The target was a bacterial hypervirulence associated protein TUDOR domain-containing protein.

Target sequence: MTQQFKPGDRVEWHSSGGTSQGEVEEVITKPTEFKNHHFEASEQEPEYRVKSTKTGKEAIHKPEALKKNNRKD

Starting minibinder sequence: MSAMERFKAIMDELYAKLTNDQFYNVNNMVNDIEELYDEAMKKGEKPSKRLIKIMEDLIMKKLKEAGFSEKEIEEVIRVIREMANQ

Modelled complex:
Amino acid sequence: MTQQFKPGDRVEWHSSGGTSQGEVEEVITKPTEFKNHHFEASEQEPEYRVKSTKTGKEAIHKPEALKKNNRKD
Amino acid sequence: MSAMERFKAIMDELYAKLTNDQFYNVNNMVNDIEELYDEAMKKGEKPSKRLIKIMEDLIMKKLKEAGFSEKEIEEVIRVIREMANQ
């Protein structure tokens, strides 16, 4: 199973002050640029663009850095 | 160009130099700095000297972990200090 999350999934990841929460915006399955940084994503090694619920700011993470979050907070 | 815009511009240049593992942490740091700045500005106040120190400490920690030189880190911190003068 190469793709673990889909757009709209609620997820958590680590940030400087603890855990950030947000939503998957995009599944990245081919080489892409984000914030002047090159990512070698593929269908076998996908990455995920996520958006913080609190701040609206975006990041890219590997699937193992994300956890699905089903809380209603 | 504002100090926050200069900070983002410097970090954009540094993003190109990072490995993927370094990028995740450094981008999270930048997002956290922006949040601190935005919260201060919503109160109608410049970032306080105390808040600037918090930002400097975070930048020092995360950029050292990412392997940047003292010179590179000082350049970023100089820009952050300018926020107190806006």

All structures and binding effects here were computed rather than measured, and could be mistaken.

The first variant made Phe23Tyr, Asn28Arg and Glu34Leu in the starting binder, the initial template. Phe23 had rested against target Phe34, Lys35, His37 and Phe39, Asn28 had contacted target His14 and Ser15, and Glu34 had paired with target Lys57. With these mutations, binding was predicted to weaken greatly. No reliable pose emerged, so the cause stayed unclear.

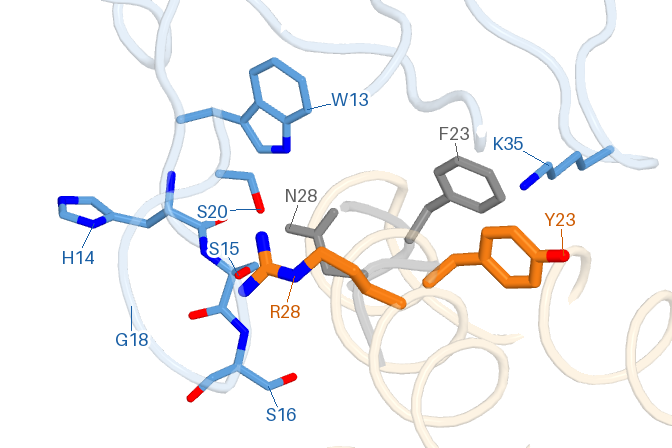
Phe23Tyr and Asn28Arg overlaid on the earlier pose near target His14, Ser15 and Lys35, with old side chains gray, new ones orange and target residues blue. These views use one predicted model apiece and draw its polar contacts as dashes; only those that persist from model to model count as bonds in the text.

Phe23Tyr was next combined with Asn27Tyr and Lys62Gln. Binder Asn27 had hydrogen-bonded to target Lys35 and the Glu58 backbone, while binder Lys62 grazed target Ser16. Modeling suggested much looser binding than the template's. The binder could not be placed confidently; a bulky ring at 27 may have disrupted those hydrogen bonds.

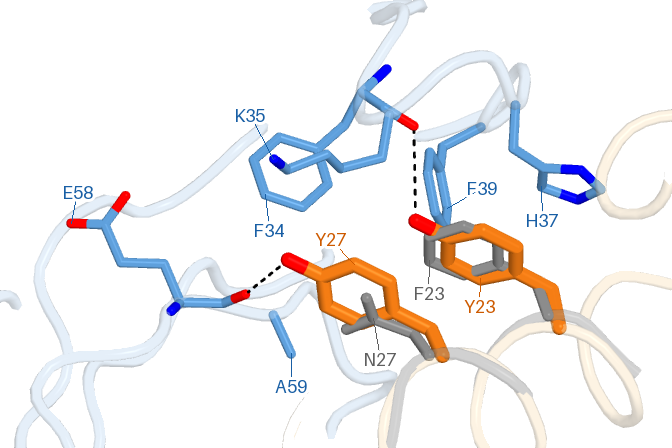
Asn27Tyr and Phe23Tyr near target Phe34, Lys35 and Glu58.

Lys62Asp alone reversed the charge beside target Ser16. This binder was predicted to outperform the template, and replaced it. Asp62 hydrogen-bonded to target Ser16, while binder Asp32 shifted from that serine to target Ser15 and the Gly17 backbone. A short hydrogen-bond acceptor probably suited this loop better than lysine.

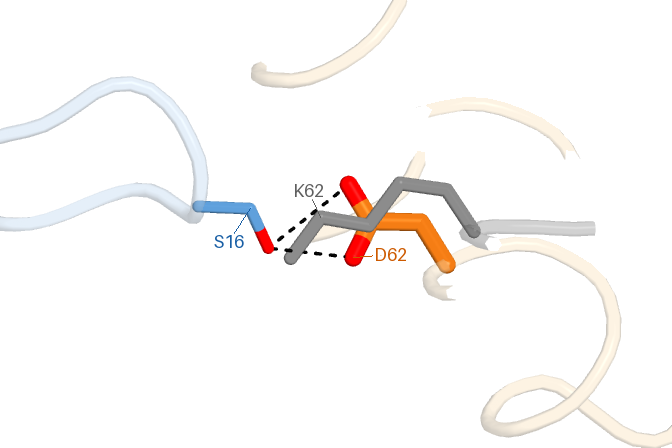
Lys62Asp beside target Ser16.

Leu18Arg, Asp21Met and Asp62Asn replaced, respectively, a glancing contact with target His37, a salt bridge to target Lys62 and the bond to target Ser16. Once they were applied, binding was expected to weaken sharply. No dependable pose was found, though losing the acids near their partners may have contributed.

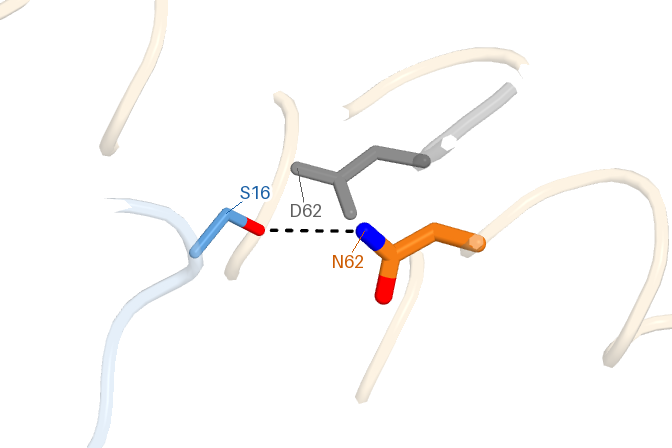
Asp62Asn beside target Ser16.

Asp12Phe and Tyr24Arg came together. Asp12 had touched target Asn36; Tyr24 had lain against target Phe39, Ile60, His61 and Lys62 and hydrogen-bonded to Glu47. The modeled complex suggested tighter binding, and both mutations entered the template. Phe12 added packing against target Lys35, Arg24 formed a salt bridge with target Glu47 despite the nearby positive Lys62, and binder Asn20 reached the target's Glu40 backbone. Either mutation could have driven the gain.

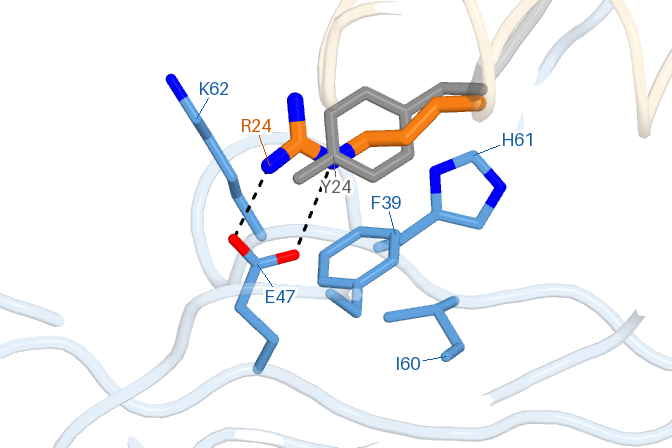
Tyr24Arg among target Phe39, Glu47 and Lys62.

Phe23Ile and Asp62Glu changed the ring lying against target Phe34, Lys35, His37 and Phe39, and the acid bonded to target Ser16. The binder was predicted to fall far short of the template. Ile23 retained only target His37 and Phe39, and Glu62 merely brushed the serine. Binder Asn27 and Asn31 also lost contacts with target Lys35, suggesting a poorer fit around that residue.

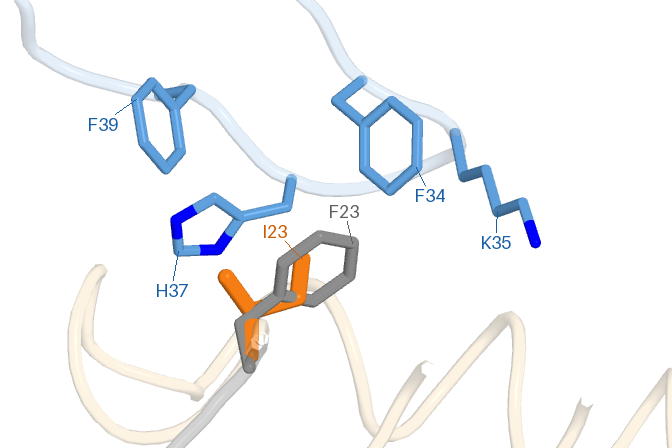
Phe23Ile among target Phe34, Lys35, His37 and Phe39.

Glu13Ala and Tyr15Trp altered the first helix, where Glu13 had skimmed target Asn36 and Tyr15 had touched target Lys35 and Asn36, its backbone bonding to His37. With both applied, predicted binding weakened. Ala13 made no lasting contact, and Trp15 engaged only target Lys35, through packing and a hydrogen bond. The larger ring may have cost the His37 bond.

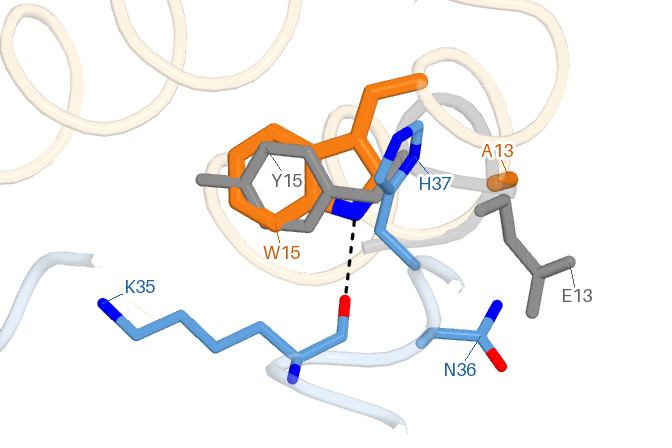
Tyr15Trp and Glu13Ala near target Lys35, Asn36 and His37.

Asn25Pro, Asn28Asp and Ile59Thr followed; of the old residues, only Asn28 had steadily touched the target, at Ser15. The model pointed to tighter binding, and all three were carried forward. Asp28 kept that contact and hydrogen-bonded to target His61, while the binder's Leu18 backbone bonded to target His37. A carboxylate plausibly suited histidine, although Pro25 and Thr59 could have helped without touching the target.

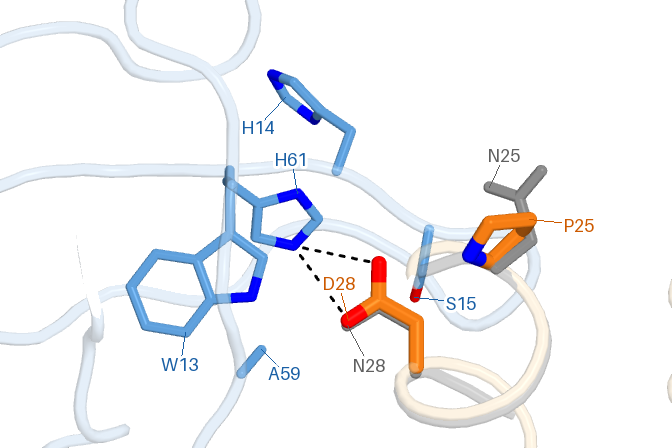
Asn28Asp and Asn25Pro with target His14, Ser15 and His61.

Arg24Tyr alone restored tyrosine where arginine had paired with target Glu47. In the prediction, this binder underperformed the template by a wide margin. Tyr24 lay against target Phe39, Ile60 and His61, but the salt bridge vanished, as did the bonds from binder Leu18 and Asn20 to target His37 and Glu40. Arginine's charge and reach seemed to matter more here than aromatic packing.

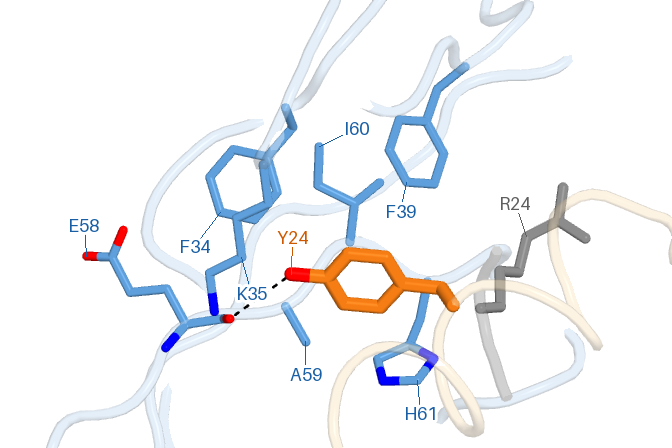
Arg24Tyr near target Phe39, Ile60 and His61.

Arg24Met replaced the same salt-bridging arginine, alongside Val76Ala away from the interface. With these applied, binding was expected to weaken. Met24 touched target Phe39, Glu47, Ile60, His61 and Lys62, but binder Asn20 again lost target Glu40. A flexible neutral chain apparently filled the space without making up for the charge.

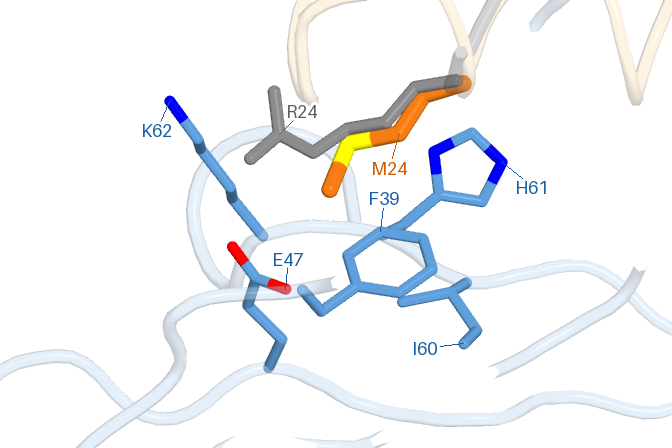
Arg24Met among target Phe39, Glu47 and His61.

Ala16Pro and Asn20Ser were tried next. Ala16 had shared a backbone hydrogen bond with target Asn36, and Asn20 had contacted target His37, Phe39 and Glu40. The modeled complex suggested essentially unchanged binding, so the template stayed. Pro16 leaned on target Asn36, and Ser20 kept target His37 and Phe39. The lost bonds, including binder Leu18's to target His37, were perhaps dispensable or offset.

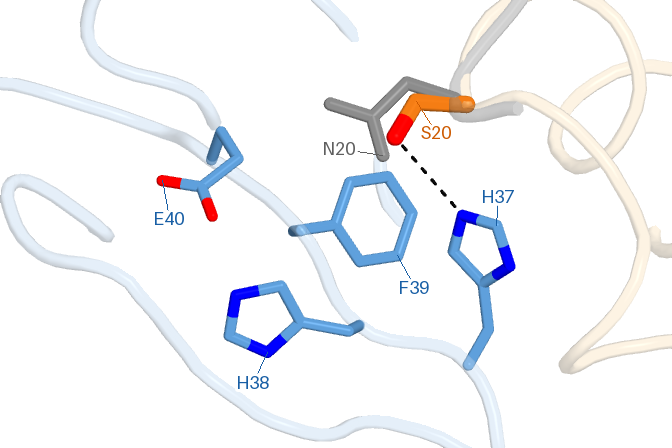
Asn20Ser near target His37, Phe39 and Glu40.

Phe12Gly, Arg24Tyr and Asp62Glu changed the residues facing target Lys35 and Asn36, Glu47, and Ser16, respectively. The binder was computed to perform far below the template. Gly12 kept only its backbone bond, while Tyr24 and Glu62 hydrogen-bonded to target Glu47 and Ser16. Lost packing at 12 and the missing salt bridge were plausible costs.

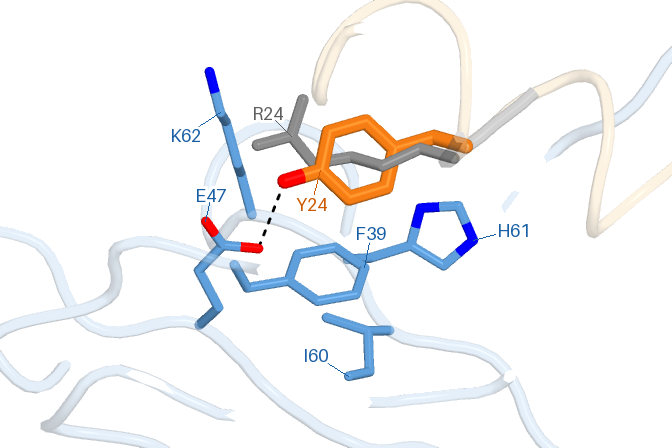
Arg24Tyr among target Phe39, Glu47 and Ile60.

Phe12Trp enlarged the ring against target Lys35 and Asn36, and Lys61Ile replaced a residue that scarcely reached target Ser16. With both applied, binding was predicted to persist about unchanged, and neither was kept. Contacts stayed the same, suggesting that the extra ring area found nothing more to grip.

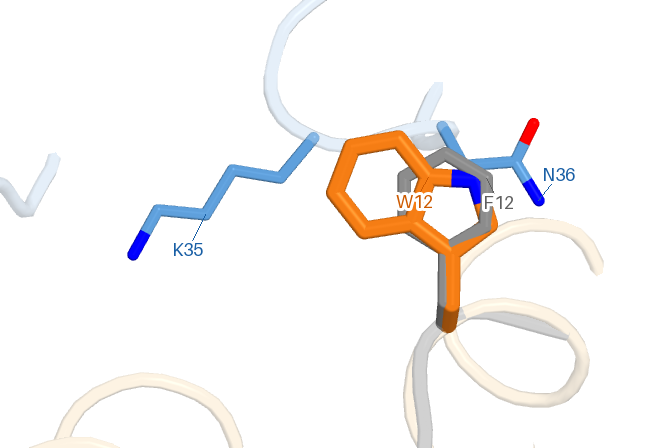
Phe12Trp beside target Lys35 and Asn36.

Asn20Ser returned with Leu18Met and Phe68Lys. Asn20 and the Leu18 backbone had both bonded to target His37, while Phe68 sat in a loop off the interface. Modeling suggested tighter binding, and this variant became the template. Ser20 held target His37 and Phe39 but lost Glu40, Met18 only grazed that histidine, and Lys68 made no stable contact. The contacts did not explain the gain.

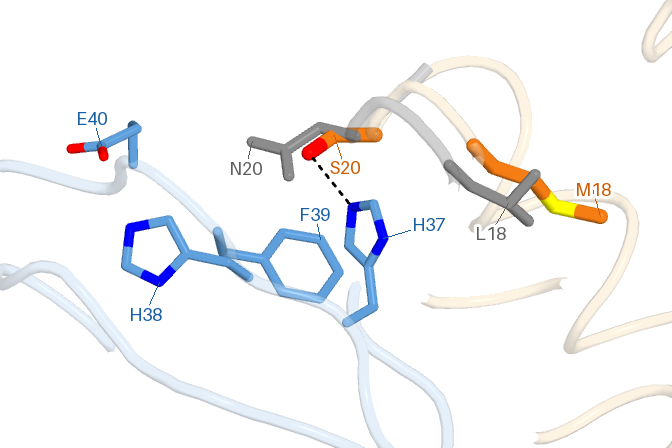
Asn20Ser and Leu18Met near target His37, Phe39 and Glu40.

Phe23His alone changed the ring nestled among target Phe34, Lys35, His37 and Phe39. The binder was predicted to underperform the template severely. No trustworthy pose resulted; a smaller, polar ring probably suited this largely aromatic patch poorly.

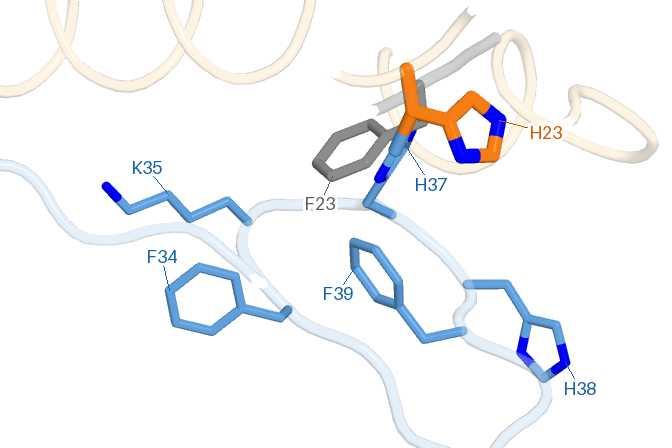
Phe23His among target Phe34, Lys35, His37 and Phe39.

Phe23Tyr, now by itself, added a hydroxyl to the ring in that same patch. When it was applied, computed binding weakened. Tyr23 kept target His37 and Phe39 but lost Phe34 and Lys35, and binder Asn27 stopped packing against that lysine. New backbone bonds from binder Ala16 and Ser20 did not compensate. The site seemingly had little room for the hydroxyl.

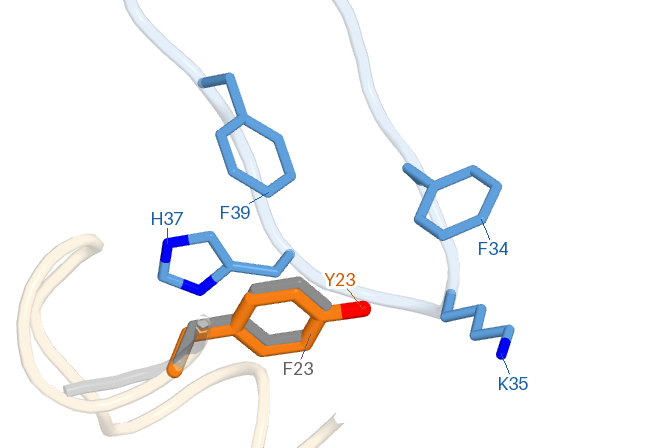
Phe23Tyr among target Phe34, Lys35, His37 and Phe39.

Phe12Glu, Arg24Lys and Asp62Leu again changed the partners of target Lys35 and Asn36, Glu47, and Ser16. The modeled complex suggested far looser binding. Lys24 preserved the salt bridge but lost target His61 and Lys62, Glu12 no longer packed against target Asn36, and Leu62 left the serine. Binder Asp21 and Asp28 also lost their bonds to target Lys62 and His61. Positive charge at 24 appeared insufficient in this combination.

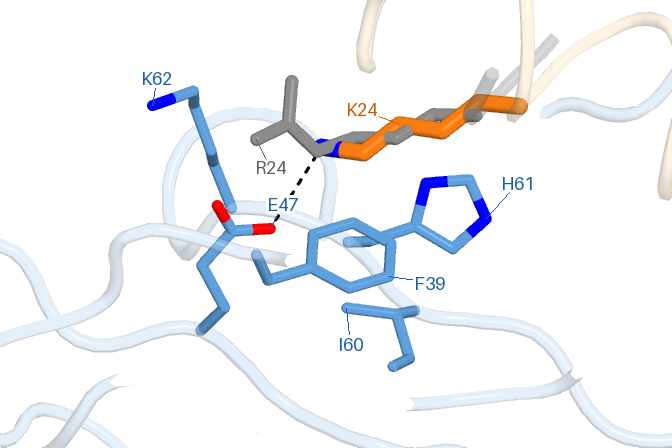
Arg24Lys among target Phe39, Glu47, His61 and Lys62.

Arg24Leu, Asp32Pro and Glu34Tyr replaced residues bonded to target Glu47, Ser15 and Gly17, and Lys57, respectively. This binder was predicted to trail the template badly. No convincing pose emerged. Removing the charged partners may have contributed, as may placing proline in the middle of the binder's second helix.

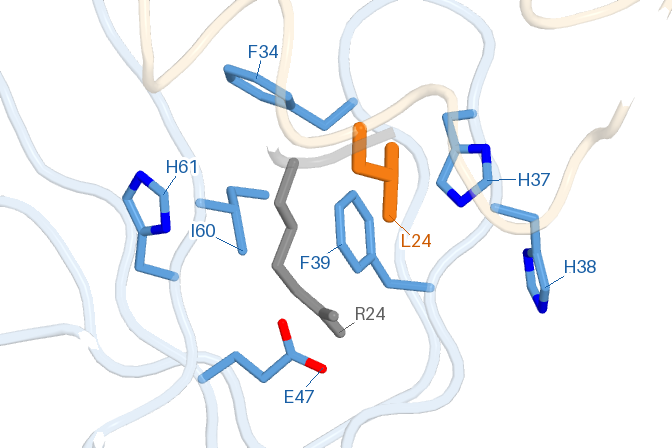
Arg24Leu overlaid on the earlier pose near target Phe39, Glu47 and His61.

The best design carried Asp12Phe, Leu18Met, Asn20Ser, Tyr24Arg, Asn25Pro, Asn28Asp, Ile59Thr, Lys62Asp and Phe68Lys. Its interface was modeled with confidence, and its predicted binding was far better than the starting design's.

Final sequence: MSAMERFKAIMFELYAKMTSDQFRPVNDMVNDIEELYDEAMKKGEKPSKRLIKIMEDLTMKDLKEAGKSEKEIEEVIRVIREMANQ

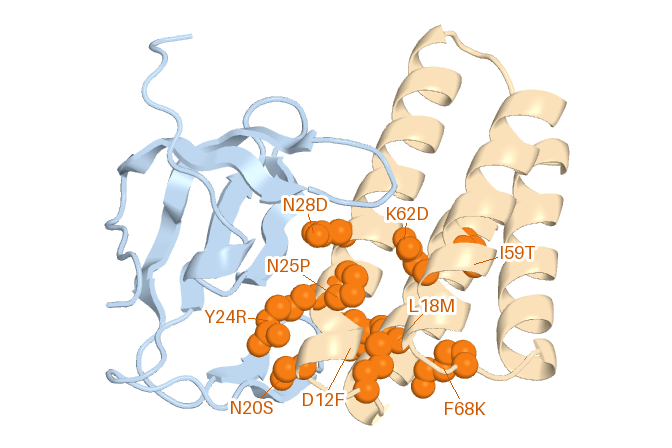
The final complex, with the target pale blue, the binder pale orange and side chains that differ from the start as orange spheres.

The predictions favored an interface carried by the binder's second helix. Single mutations supported Phe23 against target Phe34, Lys35, His37 and Phe39, Arg24 paired with target Glu47, and, from the third helix, the short acid Asp62 at target Ser16. Combined mutations gave weaker support for an aromatic ring at 12 and tyrosine at 15 beside target Lys35, and for Asp28 at target His61. Either serine or asparagine at 20 served target His37.

The favored design also retained Asn27 and Asn31 bonding to target Lys35 and the Glu58 backbone, Asp32 at the target's serine loop, and acids facing target lysines: Asp21 for Lys62, Glu34 and Asp38 for Lys57, and Glu35 and Glu39 for Lys54. None of these was tested alone. The predictions disfavored polar rings at 23 and tyrosine at 24, along with combinations that put isoleucine at 23, otherwise replaced Arg24 or Asp62, or removed the acids at 21, 32 or 34.